# Shaping a minibinder against a NusG-like domain

The binder covers a helix, an exposed strand edge and an adjoining loop on its target, a NusG-like N-terminal domain-containing protein from Eubacteriales. The helix presents tyrosines and arginines, while the strand offers backbone hydrogen bonds.

Target sequence: MSMYALQVIGGQEVEIMQKLRRKGVDARCPQECRMIRRGGSWQEQLYTLFPSYLFVSTPDVYRVYYAVRNEEGVLHWLGASKGTPEPLSEREEANILWLAGDGPMPPSEAELREDGTLDFTSGPLAHLKELLEKVNRHDRRATVKVPIGGEDKTITLSYRLNGKQEPANTAAAGTPRSGKAADIF

Starting 92-residue minibinder: MEEIKAEEFSKEELEKAEEVAKKAAKSAFPGNPKRYLEYEKGDEVYIVDRETGIVYVLDENGYIKRIRKATPEDLELAKEYLKRPPKITVVR

The two are predicted to dock like this:
Amino acid sequence: MSMYALQVIGGQEVEIMQKLRRKGVDARCPQECRMIRRGGSWQEQLYTLFPSYLFVSTPDVYRVYYAVRNEEGVLHWLGASKGTPEPLSEREEANILWLAGDGPMPPSEAELREDGTLDFTSGPLAHLKELLEKVNRHDRRATVKVPIGGEDKTITLSYRLNGKQEPANTAAAGTPRSGKAADIF
Amino acid sequence: MEEIKAEEFSKEELEKAEEVAKKAAKSAFPGNPKRYLEYEKGDEVYIVDRETGIVYVLDENGYIKRIRKATPEDLELAKEYLKRPPKITVVR
Repeated sequence: MSMYALQVIGGQEVEIMQKLRRKGVDARCPQECRMIRRGGSWQEQLYTLFPSYLFVSTPDVYRVYYAVRNEEGVLHWLGASKGTPEPLSEREEANILWLAGDGPMPPSEAELREDGTLDFTSGPLAHLKELLEKVNRHDRRATVKVPIGGEDKTITLSYRLNGKQEPANTAAAGTPRSGKAADIF
Repeated sequence: MEEIKAEEFSKEELEKAEEVAKKAAKSAFPGNPKRYLEYEKGDEVYIVDRETGIVYVLDENGYIKRIRKATPEDLELAKEYLKRPPKITVVR
């Protein structure tokens, strides 16, 4: 069993994932559920963490290659120089499994320390703390660099600060995530 | 020549050919075009293994549904299919 990255047309990730799953392909699309302000009210909105990517788990990538080759919107596999799909590393796979979980993640939780710094206490920003790149405090967003196929992909994650100003659980769409990829086994 | 003339495997030959196909699919399809040629007919994909003389017939979900011995027609169909642009690529 290995995990592979499959490029698809941006904006069609979930639709294509569902089509692949109907063909017996275990495809994942990591998402975050965010609260955004629209028309004077807060709304839940789903965001794809890795635009244009699906992550496929399979013991037989060549079966999947032929199963998806005629699906509209499927573009490329990430692979080696000789033109074969290449599996993600174990660490890369573990991060994707954690981020995909059982459904869209809620925002990370953060606390403001007395010295004015942020402490991410739960969620993906806590889990991926070592990969943190930038924080935008105005928008309550942070970027992390996640290696995929040996190359860093910048993803944007949201956070809540001490629960202030955001509807508590209306943003969460899925079950709470475990803290470790090891829970998958 | 009649269109139905596919070489059949015995039960033992089929089991051996299926083992070869599983190993080849995990290590070589589609990345070895000198050995493995392909063509499509309807919803099926035909993979021609030039070293073993085995044709693997895949269904629309990528599973091998049957295996047979290759014929000269398979090579001609595969040569015509090579003129088509690839449907999906592998990139770095």

At the outset, binder Val45, Ile47 and Leu58 gather around target Tyr66, and binder Glu38 and Glu40 form salt bridges with target Arg69. The binder's C-terminal strand pairs with the target's backbone at Trp77 and Gly79. Every structure and every effect on binding here comes from computation, not measurement.

Each step makes several replacements in the reference, the best design so far. Replaced residues always belong to the binder, and the partners they touch belong to the target.

## The binder's loops and terminal strand

Step 1, G31S/G62Y/R92T, is predicted to be very harmful. In the reference, loop residue Gly62 lies just within reach of target Arg63, Tyr66 and Ala67, Gly31 grazes Thr84, and Arg92 hydrogen-bonds to the Gly149 backbone. The variant cannot be placed reliably. A tyrosine may crowd the space beside the target helix or strain the loop, though its effect is not isolated.

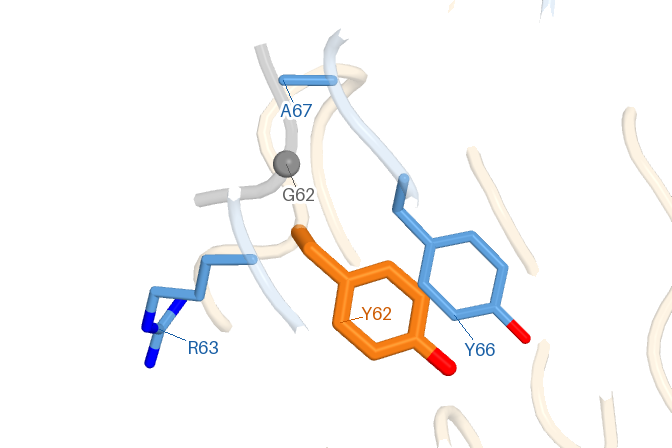
G62Y beside target Arg63, Tyr66 and Ala67, with the old residue in gray, the new side chain in orange and target residues in blue. Only one of the repeated predictions is pictured each time, with dashes for its possible hydrogen bonds; the description keeps to bonds found in a majority of the models.

Step 2 brings E60F/K87S/T89Y/V91S, also predicted to be very harmful. Beforehand, the Glu60 backbone bonds to target Lys23 and Lys87 to Asn70, while strand residues Thr89 and Val91 both engage His76. No dependable arrangement emerges afterward. A bulky tyrosine and a small, polar serine may fit poorly around that histidine.

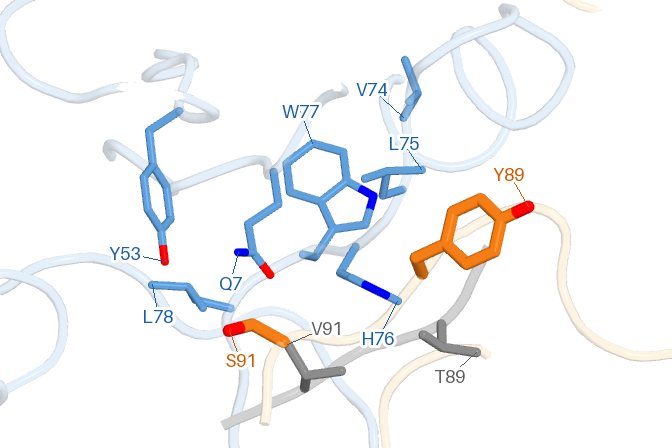
T89Y/V91S laid onto the earlier pose, near target His76, Trp77 and Leu78.

In step 3, F9L/E18R/K26E/I88M is predicted to be very helpful. Ile88, in the loop before the terminal strand, touches target Val68, Arg69 and Val74 and bonds through its backbone to Tyr65. Met88 instead rests against Tyr65, Arg69, Val74, His76 and Trp77, suggesting that a longer, flexible chain better spans the gap between helix and strand.

On the binder's first helix, Glu26, Lys22 and Ala25 gain contact with target Tyr62, and Ala25 with Tyr65, while Phe29 leaves Tyr66 and Pro30 leaves Tyr62 and Tyr65. Positions 9 and 18 have no steady partner before or after. The credit belongs to the set, which becomes the reference.

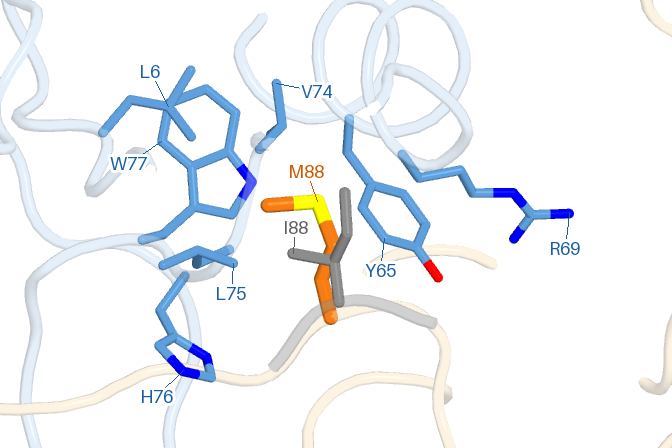
I88M among target Tyr65, Arg69, Val74, His76 and Trp77.

## The first helix and the target's tyrosines

The replacements of step 4, A28L/P30K/D43N, are predicted to be helpful. Leu28 keeps alanine's light touch on target Tyr65 and brushes Arg69, Lys30 just reaches Lys82, and position 43 stays out of contact. Elsewhere, binder Glu26 gains a hydrogen bond to Tyr62 and Met88 reaches Leu75. The replaced residues' own contacts explain little, though removing proline may let the helix settle. All three are carried forward.

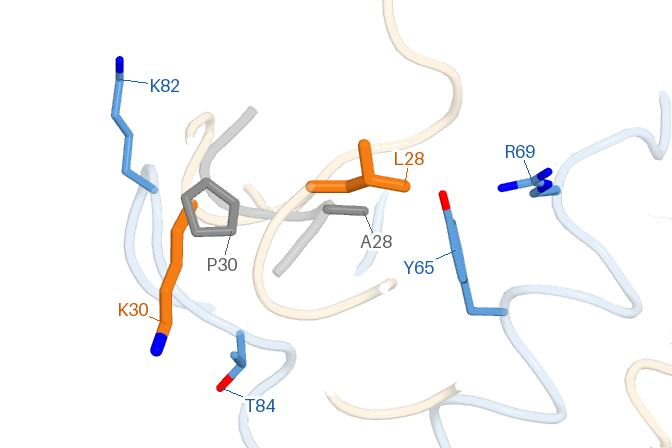
A28L/P30K with target Tyr65, Arg69, Lys82 and Thr84.

K22L/F29V/N61H/V91I, step 5, is predicted to be strongly harmful. By now Phe29 nestles among target Tyr62, Tyr65, Trp77 and Pro85, of which valine retains only Tyr65. Leu22 still meets Tyr62, His61 adds Lys23, and Ile91 adds Gln7 and Leu78, but binder Glu26 and Glu60 lose their hydrogen bonds. The space left by the ring plausibly outweighs the gains.

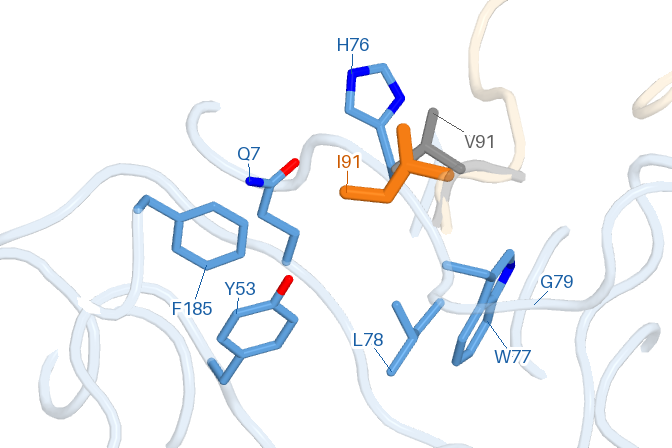
V91I beside target Gln7, His76, Trp77 and Leu78.

For step 6, L58F/G62V/M88I, the prediction is again very harmful. Strand residue Leu58 and nearby Gly62 face target Tyr66 in the reference, and both grow bulkier, while position 88 gives up methionine's reach. The variant has no trustworthy placement. Since the starting design accommodates Ile88, crowding near Tyr66 may contribute.

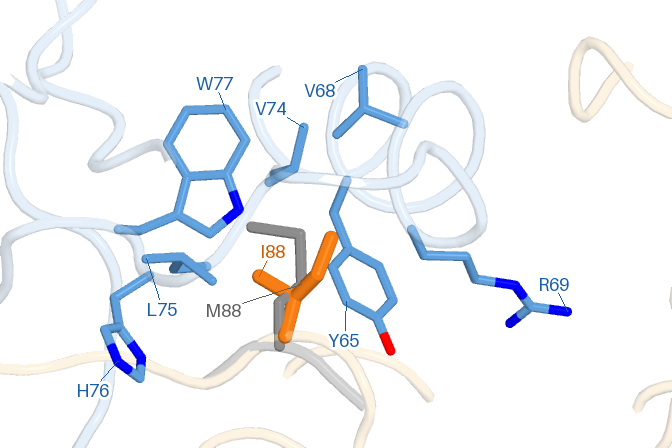
M88I with target Tyr65, Val68, Arg69, Val74 and Trp77.

Step 7, A25V/N61D/T89V, is predicted to be harmless, about level with the reference, which stays. Val25 keeps alanine's contacts with target Tyr62, Tyr65 and Tyr66 but loses its backbone bond to Tyr66. Asp61 adds a salt bridge to Lys23, and Val89 trades a hydrogen bond to His76 for nonpolar contact while preserving strand pairing. Binder Glu38 gains a bond to Tyr66 as Phe29, Ile47 and Glu60 shed contacts. Gains and losses appear to cancel.

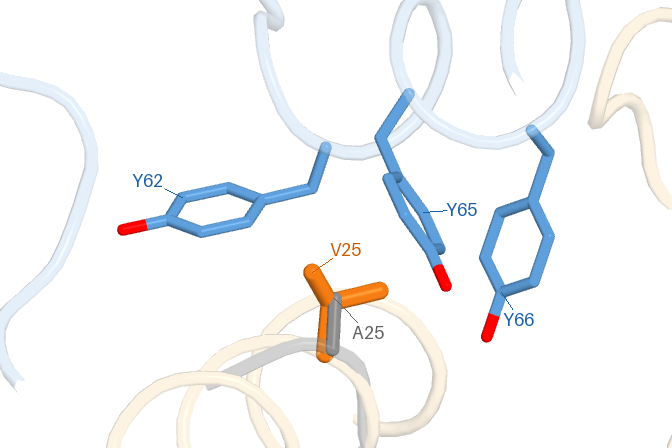
A25V facing target Tyr62, Tyr65 and Tyr66.

## Around target Tyr66 and Arg69

Step 8 introduces F29R/L58D/T89I and is predicted to be severely harmful. Charges replace both the ring lying against target Tyr65 and Trp77 and the leucine against Tyr66, while Ile89 lacks the hydroxyl that bonds to His76. The new contacts are too uncertain to describe. Burying charge is the likelier problem, given that step 7 tolerates a nonpolar residue at 89.

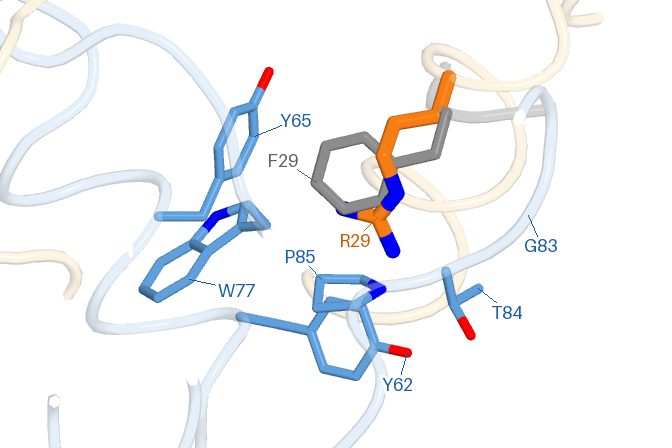
F29R laid onto the earlier pose, among target Tyr62, Tyr65, Trp77 and Pro85.

E38G/E40I/L58M/E60Q follows in step 9 and is predicted to be very harmful. It removes both strand glutamates that pair with target Arg69, including the one bonding to Asn70. It also alters Leu58 against Tyr66 and Glu60 beside Lys23. No reliable complex results, perhaps because the arginine's positive charge is left without its acidic partners.

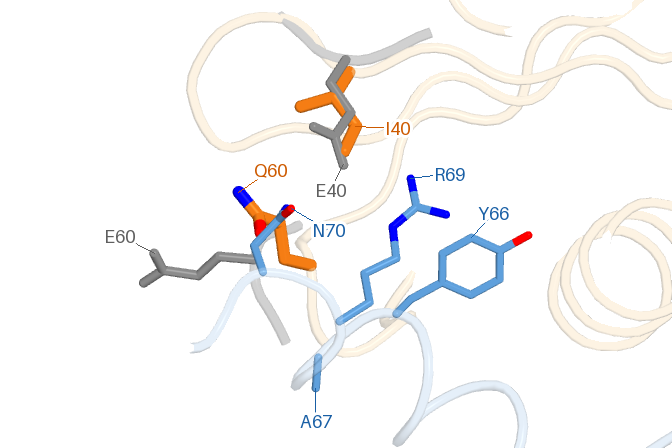
E60Q/E40I laid onto the earlier pose, with target Tyr66, Ala67, Arg69 and Asn70.

In step 10, N61T/Y81K/V90I is predicted to be harmful. Ile90 keeps valine's contacts with the target loop and adds Trp77, and Thr61 adds Lys23 while keeping its backbone bond to Arg63. However, Lys81 on the second helix loses tyrosine's faint touch on Arg69, binder Lys87 leaves Arg69 and Asn70, and Glu60 releases Lys23. Extra positive charge near Arg69 may be unwelcome, despite new contacts at Tyr66.

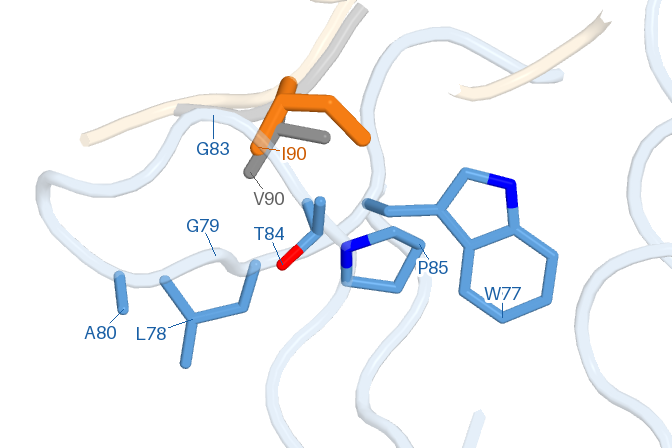
V90I against target Trp77, Gly79, Gly83, Thr84 and Pro85.

Step 11, A24F/E38I/I47F/R92S, is predicted to be highly harmful. Ala24 and Ile47 both border target Tyr66 in the reference, Glu38 pairs with Arg69, and Arg92 bonds backbone to backbone with Gly79. How the variant sits is unresolved. Added rings could overcrowd Tyr66, and isoleucine cannot supply the salt bridge, whereas serine could in principle keep the backbone bond.

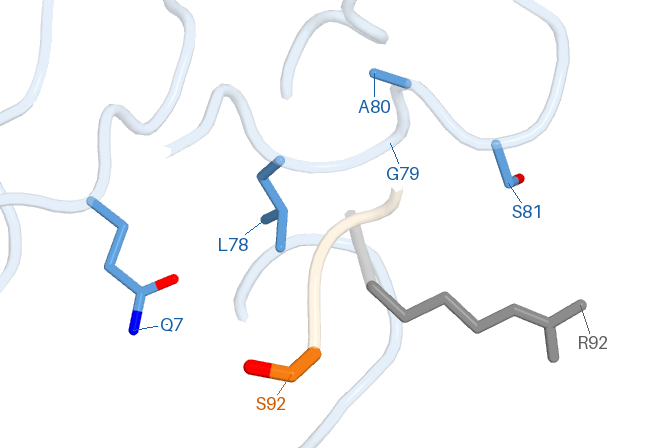
R92S near target Leu78, Gly79, Ala80 and Ser81.

## Target Trp77 and the adjoining loop

Step 12's R18A/F29L/M88I/T89V is predicted to be harmful. Leu29 stays on target Tyr62, Tyr65 and Pro85 but exchanges Trp77 for Gly83, and Ile88 loses Tyr65, Leu75 and Trp77. Ala18 drops a glancing contact with target Asp60, Val89 keeps only its backbone pairing, and binder Glu26, Ile47 and Glu60 lose interactions. Thinner coverage of the tryptophan is a plausible cause.

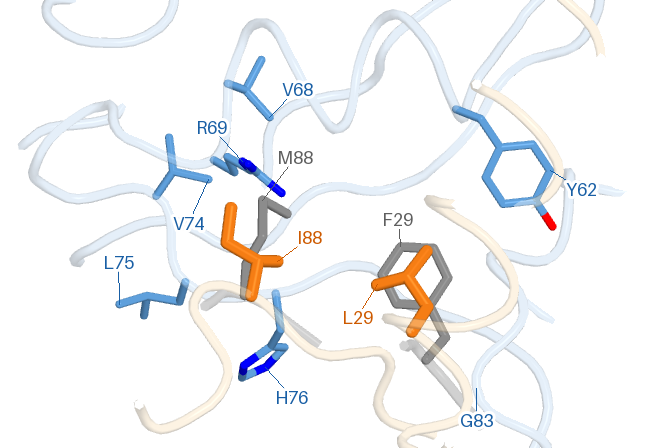
M88I/F29L with target Tyr62, Val68, Val74, His76 and Gly83.

With A21L/K30Q/V90A, step 13 is predicted to be very harmful. Val90 fits against target Gly79, Gly83, Thr84 and Pro85, whereas alanine merely skims Ile9 and the binder shifts. Leu21 engages Tyr66 and Gln30 meets Gly83, but binder Val45 loses Tyr66 and Met88 loses Tyr65. Alanine may be too small to anchor the strand against the loop.

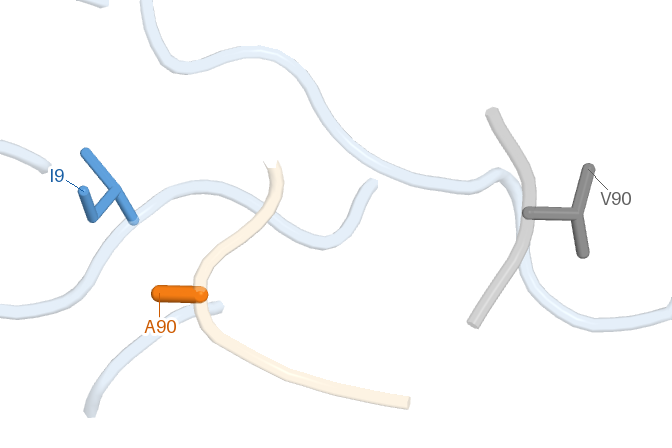
V90A near target Ile9, with the old binder laid onto the new pose.

Step 14 tries K22L/A24L/E60P/R92M, which is predicted to be harmful. The leucines keep their predecessors' contacts with target Tyr62 and, faintly, Tyr66. Pro60 loses the backbone bond to Lys23, Met92 exchanges its bond to Gly79 for contact with Ala80 and Ser81, and binder Ile47 leaves Tyr66. The added nonpolar surface seems not to repay these losses.

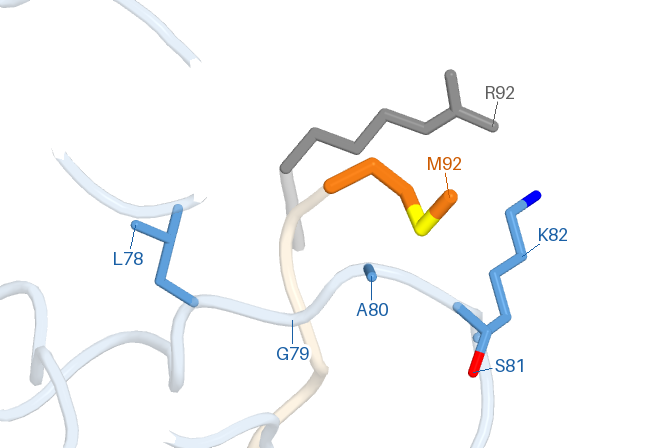
R92M beside target Gly79, Ala80 and Ser81.

In step 15, F29L/V45L/M88F is predicted to be harmful. Phe88 retains most of methionine's partners, swapping target Val68 for Leu6, and Leu45 adds Arg69 to Tyr66. Yet Leu29 again misses Trp77, and binder Lys87 no longer lies against Arg69 and Asn70. Extra bulk at 45 and 88 may displace that lysine without making up for the ring lost at 29.

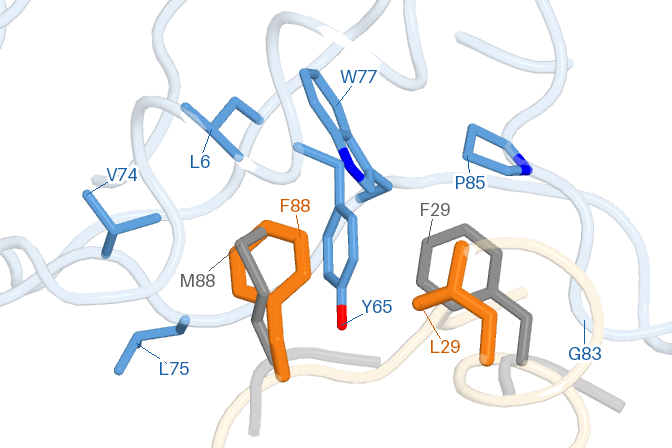
M88F/F29L among target Leu6, Tyr65, Trp77 and Pro85.

## The whole interface

The best design is the one from step 4, carrying F9L/E18R/K26E/A28L/P30K/D43N/I88M. It is predicted to be far better than the start, and its interface is modelled with confidence.

Final sequence: MEEIKAEELSKEELEKAREVAKKAAESLFKGNPKRYLEYEKGNEVYIVDRETGIVYVLDENGYIKRIRKATPEDLELAKEYLKRPPKMTVVR

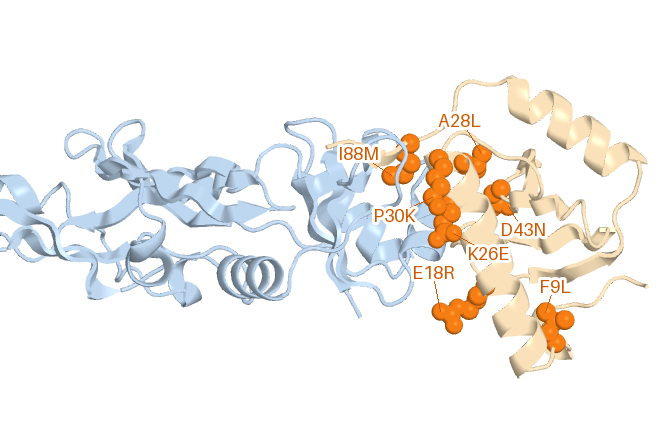
The final complex, with the target in pale blue, the binder in pale orange and side chains that differ from the start as orange spheres.

The predictions favor a binder that fills the space around target Tyr65 and Trp77 with an aromatic ring at 29 and a long, flexible methionine at 88. They also favor a terminal strand paired with the target's backbone, with valine at 90 against the loop. Along the target helix, the preferred design sets Glu26 against Tyr62, medium aliphatic side chains at 45, 47 and 58 against Tyr66, and acids at 38 and 40 against Arg69. Binder positions 25, 61 and 89 tolerate conservative change.

Because replacements come in groups, these preferences are inferences. On that basis, the predictions argue against charge at binder positions 29 and 58, smaller side chains at 29 and 90, bulk in place of Gly62, and removal of the acids facing target Arg69.